# Fitting a nanobody to a bacterial SinR family protein

The nanobody covers a surface of its target, a bacterial SinR family protein, formed by two helices and a loop with an exposed phenylalanine. All structures here are modeled, and every verdict on binding is a prediction drawn from them, not a measurement.

Target sequence: MSKIFLITYDLKEPGQDYSDLYEAIKGLGDWQHPLESVWMVKVNDFIVAQNIYDTLRPQIDENDLLFIVDITDRNRQGWLSKTVWTWLNKE

Starting nanobody: EVQLVESGGGLVQPGGSLRLSCAASGRPLSGLPVAWYRQAPGKGRELVAGIPNEDNIIYADSVKGRFTISRDNAKNTLYLQMNSLRPEDTAVYYCAAYGLPIYKPSKTPTRSKDYWGQGTLVTVSS

Co-folded model of the target and the binder:
């Protein structure tokens, strides 16, 4: 009964403290951080990308980029840790 | 934080109607994603209908055209109008709200939390 969203960003101020963004992502639900700019979160299945966007957008500035996509049960492939793949395939 | 209390369940004949209510306290529902779930005996809990945001309403395919979710912000109450009920609609119905992290500039975000009611039983039987 959950959705998995992929969250990706491009943060333009490399010396800036983005800890509020990271804590906001972790606060969404069960999470993985498999790539430096990519997170995955499990949320309730009535949540849509707009909900996640509205939560995260205030934590970045106008120069930063943010993209969110529902990857639940989509064809996907990659070279990632076994821990991440086990998490992705666990219901 | 948020307390959710369902009511309106009961025994009804096939083809009948019921309206479920979910009264919320502690926090307005108008700012939260909200939903009705149900759980039939021996089955997992499934989404019935949801309001993820004010412009979006989701229904399970099995209830489209028969059930209507709505929210009364003045009464801080979520409703599920169930028409044309069938025996397969028999389940405990749960109200749910998703407490998104609360953010303000320069504030540490609070962690999100799921809120669930205790459930109300709907039995559809002749």
């Amino acid at each position: 009964m959950s959705k998995i969203f992929l969250i990706t960003y491009d943060l333009k101020e490399p010396g800036q403290d983005y800890s509020d963004l990271y804590e906001a992502i972790k606060g969404l639900g069960d999470w993985q951080h498999p790539l430096e700019s990519v997170w995955m979160v499990k949320v309730n299945d009535f949540i849509v990308a707009q909900n996640i966007y509205d939560t995260l957008r205030p934590q970045i500035d106008e120069n930063d980029l943010l993209f969110i996509v529902d990857i639940t049960d989509r064809n996907r492939q990659g070279w990632l840790s076994k821990t991440v793949w086990t998490w992705l395939n666990k219901e | 934080e948020v307390q959710l209390v369902e009511s309106g369940g009961g025994l009804v004949q096939p083809g009948g109607s019921l309206r479920l209510s979910c009264a919320a306290s502690g926090r307005p529902l108008s700012g939260l994603p909200v939903a009705w779930y149900r759980q039939a005996p021996g089955k997992g809990r499934e989404l019935v209908a949801g309001i993820p945001n004010e412009d979006n309403i989701i229904y399970a395919d099995s209830v489209k055209g028969r059930f209507t979710i709505s929210r009364d912000n003045a009464k801080n109450t979520l409703y599920l109008q169930m028409n044309s009920l069938r025996p397969e609609d028999t389940a405990v119905y749960y109200c749910a709200a998703y407490g998104l992290p609360i953010y303000k500039p320069s504030k540490t975000p609070t962690r999100s939390k799921d809120y669930w009611g205790q459930g109300t039983l709907v039995t559809v039987s002749s």

Numbering is sequential along each chain and follows no antibody scheme. Every mutation is made in the nanobody, on the parent sequence, meaning the best design so far.

## 1. Y103→W

Does Y103→W leave predicted binding intact? Yes, essentially untouched. Either aromatic ring at this CDR3 position rests against target Q59, so the larger one appears to add nothing. The parent sequence keeps its tyrosine.

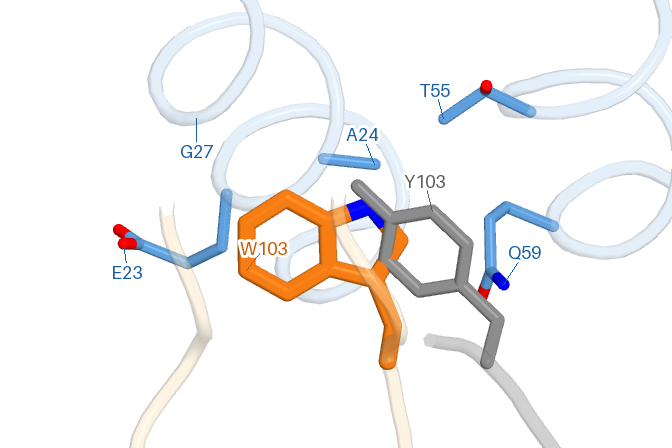
Y103→W near target T55 and Q59, with the old side chain gray, the new one orange and target residues blue. Dashes in these pictures mark polar contacts in a single prediction; the text follows the consensus of the predictions, so the two can differ.

## 2. Y98→R

If Y98→R goes into the binder, is the modeled complex more or less stable? Much more stable. In CDR3, arginine keeps the tyrosine's hydrogen bond to the target L28 backbone and its packing against F46 and I47. It also lies against target N44 and hydrogen-bonds to it, a plausible source of the gain. This variant becomes the parent sequence.

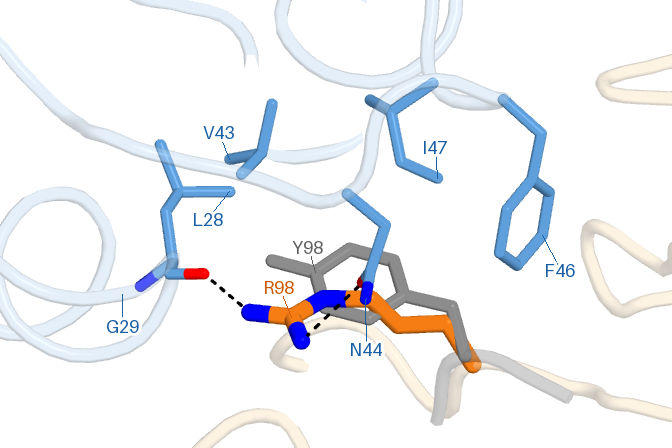
Y98→R with target L28, N44, F46 and I47.

## 3. I58→L + R98→T + G99→S

Should I58→L + R98→T + G99→S go into the affinity-maturation round? Yes; the set is predicted to boost binding. In CDR2, L58 adds target V48 to the existing F46 contact. In CDR3, the shorter T98 gives up target L28 and I47 but keeps F46 and the N44 hydrogen bond, while position 99 makes no lasting contact before or after. No mutation can take sole credit, and all three enter the parent sequence.

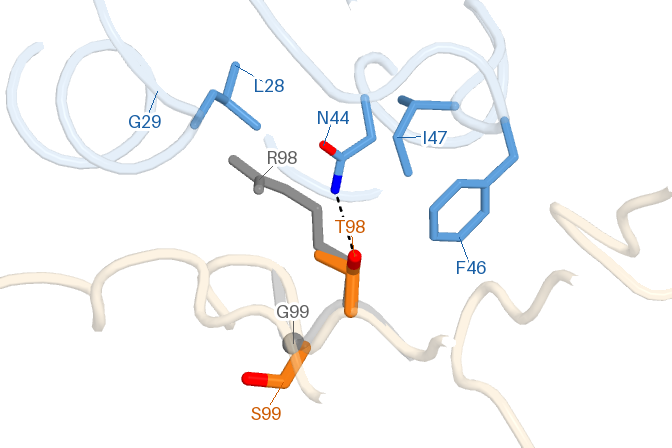
R98→T + G99→S with target N44, F46 and I47.

## 4. P33→N + K107→Y

Does P33→N + K107→Y leave predicted binding intact? No, it impairs it severely. In CDR1, P33 sits against target F46 and I47, whereas K107 in CDR3 only grazes target D20. The variant cannot be placed reliably, so its contacts are unknown, though a polar amide may suit that hydrophobic patch poorly.

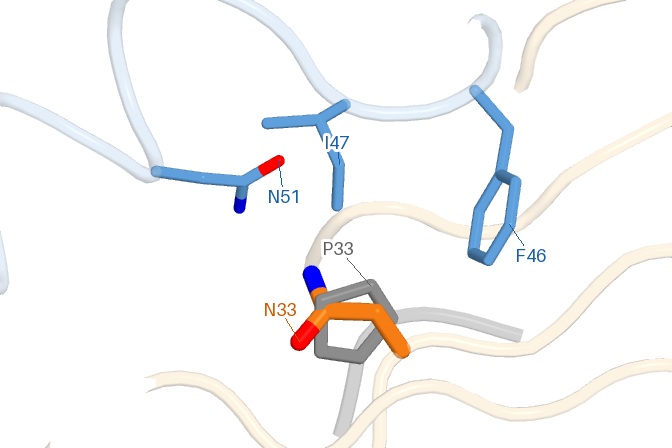
P33→N beside target F46 and I47.

## 5. P101→L + I102→A + K107→Q

With P101→L + I102→A + K107→Q in CDR3, is the modeled complex more or less stable? Less stable. P101 fits against target G27, L28 and T55, but leucine keeps only T55. A102 gains a faint touch on target Q59, Q107 loses one on D20, and the framework lets go of target M1. Lost proline packing is a likely contributor.

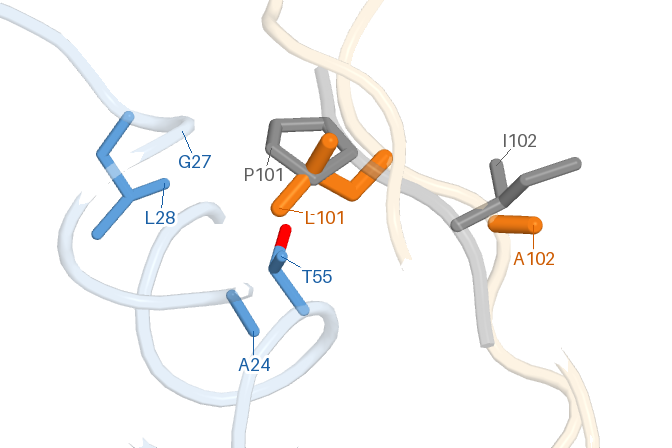
P101→L + I102→A near target G27, L28 and T55.

## 6. P101→K

Should P101→K go into the affinity-maturation round? No; it is predicted to undermine binding. Lysine loses target G27 and L28 and only brushes T55, and other CDR3 contacts slip. This lone mutation suggests that proline's compact ring both fills the site and holds the loop in shape.

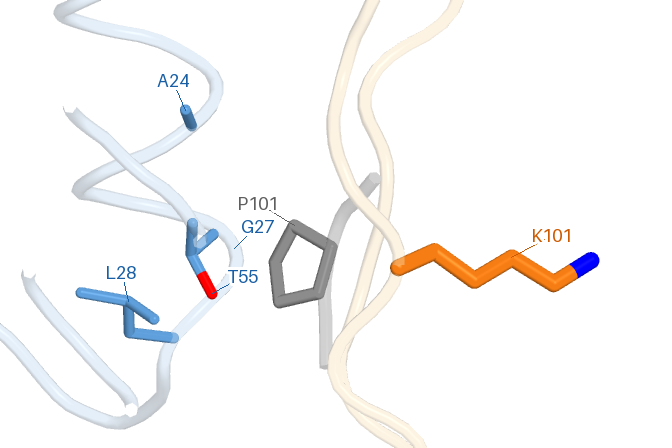
P101→K near target G27, L28 and T55.

## 7. L100→T + P109→R

Does L100→T + P109→R leave predicted binding intact? No, it weakens it greatly. In CDR3, T100 loses the leucine's contact with target N51. R109 forms a salt bridge with target D20 and keeps E23, but drops A24, and binder S112 loses its hydrogen bond to the target L28 backbone. The new charge pair apparently cannot repay these losses.

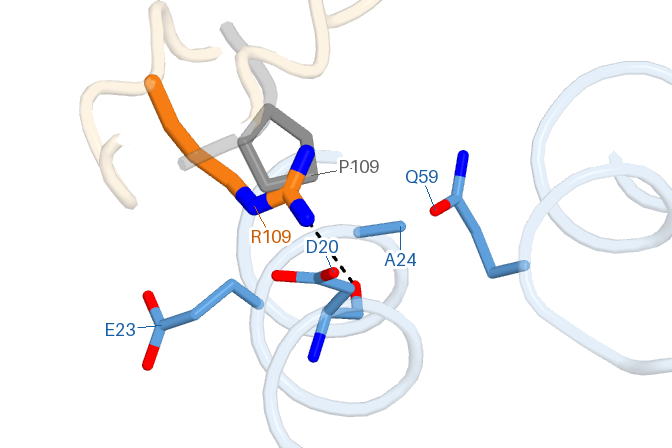
P109→R with target D20, E23 and A24.

## 8. P33→A

If P33→A goes into CDR1, is the modeled complex more or less stable? Less stable. Alanine still meets target F46 but no longer reaches I47, and CDR3 loses some packing along the target helix bearing D20. Being nonpolar seems insufficient here without proline's shape.

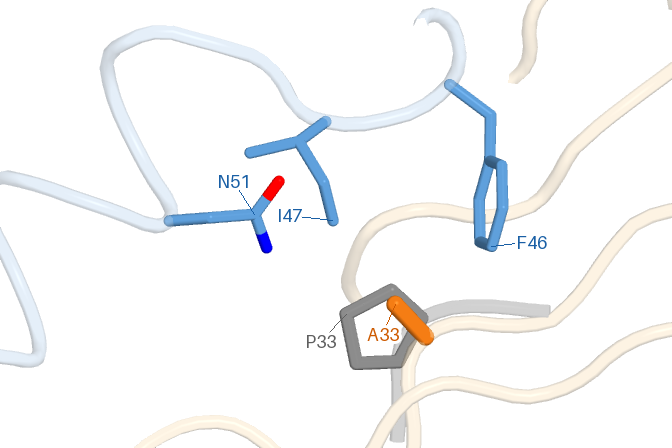
P33→A beside target F46 and I47.

## 9. V34→L + L58→H + Y103→E

Does V34→L + L58→H + Y103→E belong in the affinity-maturation round? No; binding is expected to weaken. Position 34 in CDR1 skims target F46 either way. The more polar H58 loses target F46 and V48, while E103 trades the tyrosine's packing on target P58 and Q59 for a glancing touch of Q59. Either loss could matter, despite a new contact between binder N56 and target V48.

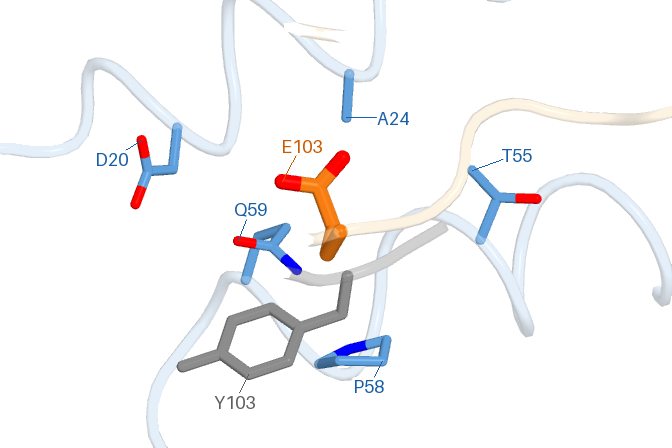
Y103→E near target D20, P58 and Q59.

## 10. P52→Y + N56→V

Does P52→Y + N56→V in CDR2 leave predicted binding intact? No, it impairs it badly. P52 lies against target V48, and its backbone hydrogen-bonds to target N51. Tyrosine instead meets target Q50, N51 and D54, hydrogen-bonding to D54, while V56 loses a faint V48 contact. The new interactions seem a poor substitute for the original fit.

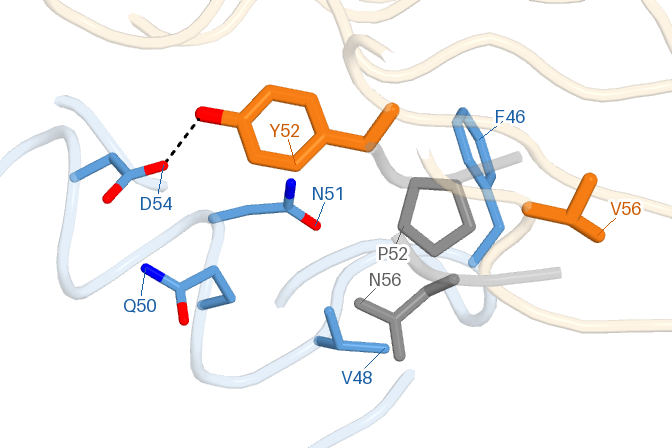
P52→Y + N56→V with target V48, Q50, N51 and D54.

## 11. L100→Y

With L100→Y in CDR3, is the modeled complex more or less stable? Far less stable. Tyrosine keeps target N51 and adds L28 and I47, but binder P101 loses L28 and other CDR3 contacts go too. The bulky ring may win its contacts by displacing its neighbors.

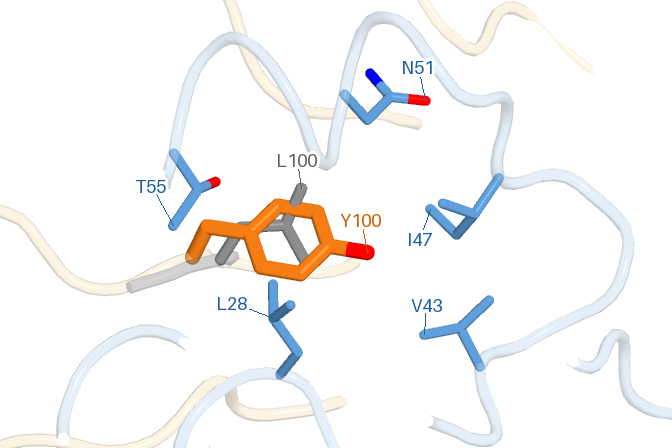
L100→Y among target L28, I47 and N51.

## 12. P33→L + A35→D + N56→D

Should P33→L + A35→D + N56→D go into the affinity-maturation round? No; predicted binding falls sharply. In the parent sequence, CDR1 residues P33 and A35 both touch target F46, and N56 in CDR2 grazes target V48. No trustworthy arrangement emerges for the variant, but extra bulk and a charge beside F46 are plausible liabilities.

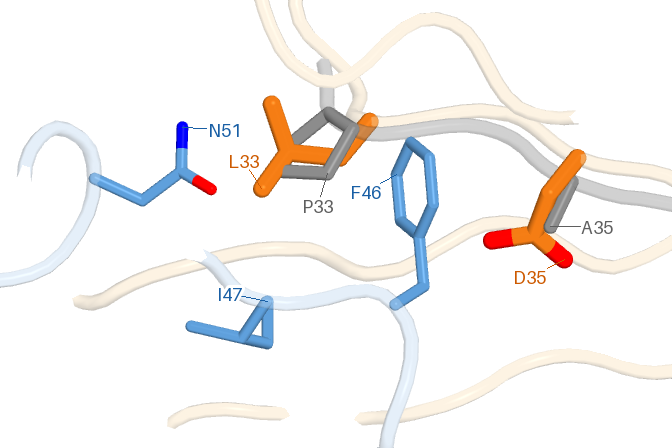
P33→L + A35→D beside target F46 and I47.

## 13. N53→S + P101→T

Does N53→S + P101→T leave predicted binding intact? No, it becomes much weaker. In CDR2, S53 loses light contacts with target V48, Q50 and N51. T101 hydrogen-bonds to the target G27 backbone but surrenders the proline's packing on G27, L28 and T55, probably an unfavorable exchange.

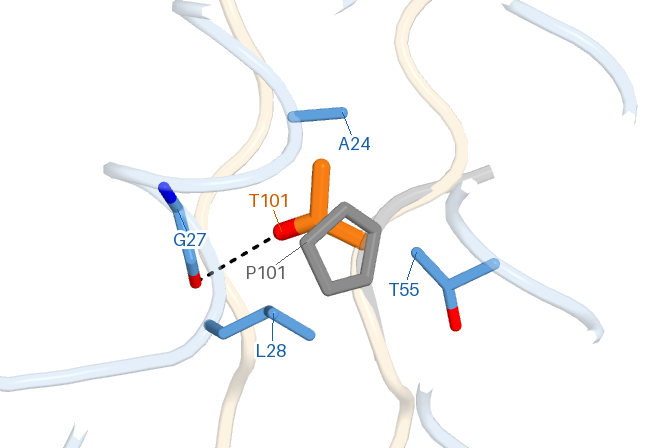
P101→T near target G27, L28 and T55.

## 14. A35→I + N56→E + P101→Q

If A35→I + N56→E + P101→Q goes into the binder, is the modeled complex more or less stable? Much less stable. The mutations enlarge a CDR1 residue facing target F46, add a CDR2 charge near target V48 and remove the CDR3 proline that covers target G27 and L28. Without a dependable model of the complex, the cause remains open.

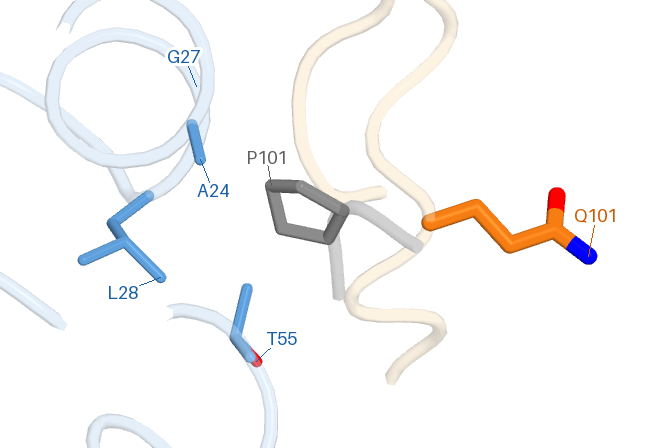
P101→Q near target G27, L28 and T55.

## 15. P52→V

Should P52→V go into the affinity-maturation round? No; it is predicted to undermine binding severely. The proline engages target V48 and N51, whereas the valine variant finds no convincing binding position. Since valine is also small and nonpolar, proline's constraint on the CDR2 backbone may be what counts.

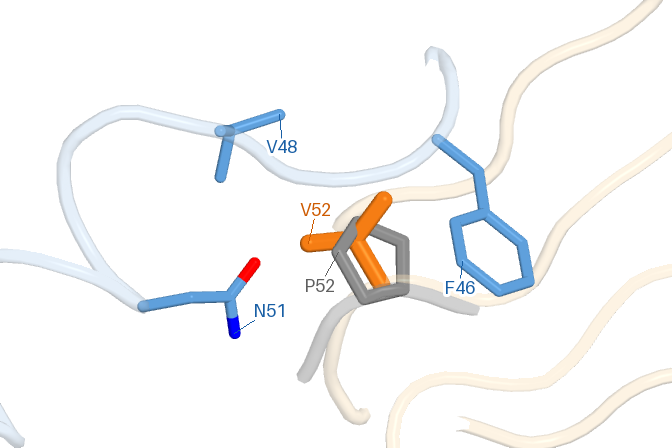
P52→V beside target F46, V48 and N51.

## 16. Y103→K + P109→I

Does Y103→K + P109→I leave predicted binding intact? Yes, and it improves it greatly. In CDR3, K103 leaves target P58 and Q59 to form a salt bridge with D20. I109 preserves the proline's packing on target D20, E23 and A24, although binder T108 loses E23. Adding a charge pair while keeping the helix covered may explain the gain, but neither mutation is tested alone. Both enter the parent sequence.

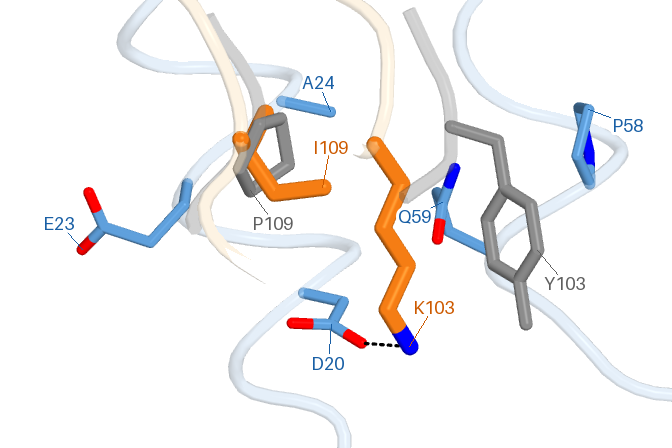
Y103→K + P109→I with target D20, E23 and A24.

## 17. N53→D

With N53→D in CDR2, is the modeled complex more or less stable? About equally stable. Both side chains merely skim target V48, Q50 and N51, and closer contact between binder N56 and target V48 brings no clear benefit. The parent sequence stands.

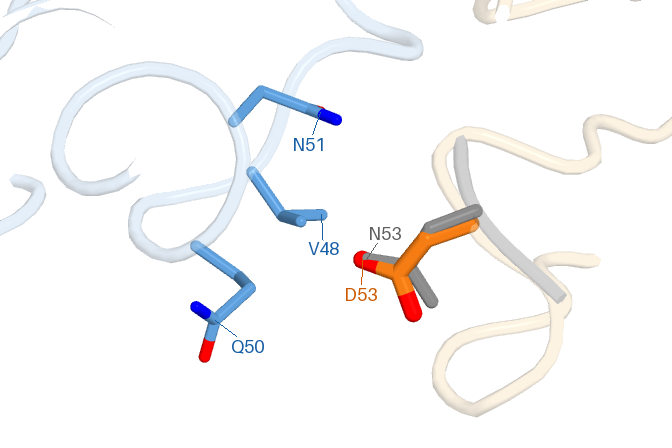
N53→D near target V48, Q50 and N51.

## What this target wants from a binder

Variant 16 is the best design, carrying I58→L + Y98→T + G99→S + Y103→K + P109→I. Its interface is modeled with confidence, and its predicted binding is far better than that of the starting nanobody.

Final sequence: EVQLVESGGGLVQPGGSLRLSCAASGRPLSGLPVAWYRQAPGKGRELVAGIPNEDNILYADSVKGRFTISRDNAKNTLYLQMNSLRPEDTAVYYCAATSLPIKKPSKTITRSKDYWGQGTLVTVSS

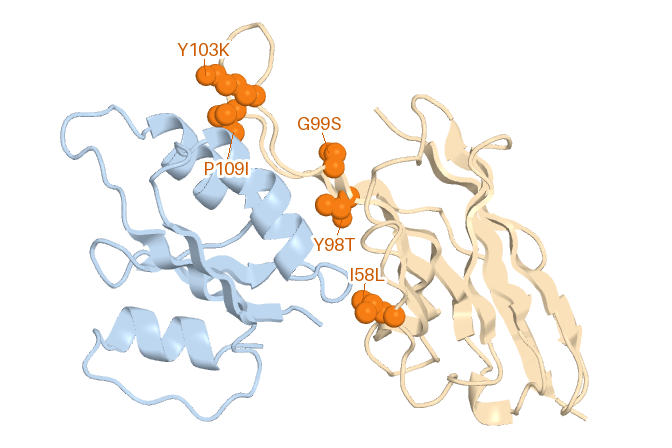
The final complex, with the target pale blue, the binder pale orange and side chains changed from the start as orange spheres.

The predictions favor a largely nonpolar cradle for target F46, I47 and V48, built from binder P33, A35, P52 and L58 with framework Y37 and L47. Hydrogen bonds surround it, from binder Y37 to target D45, from T98 and D114 to target N44, and from R111 and S112 to the target backbone between K26 and L28. Along the helices, they favor aliphatic packing from binder L100, P101 and I109, with a positive K103 facing target D20.

They disfavor replacing the prolines at binder positions 33, 52 and 101, or putting a bulky tyrosine at 100. Less certainly, because the evidence comes from combined mutations, they disfavor bulk or charge at 35, histidine at 58 and arginine at 109. A new hydrogen bond or salt bridge tends not to help when the close packing around it is lost.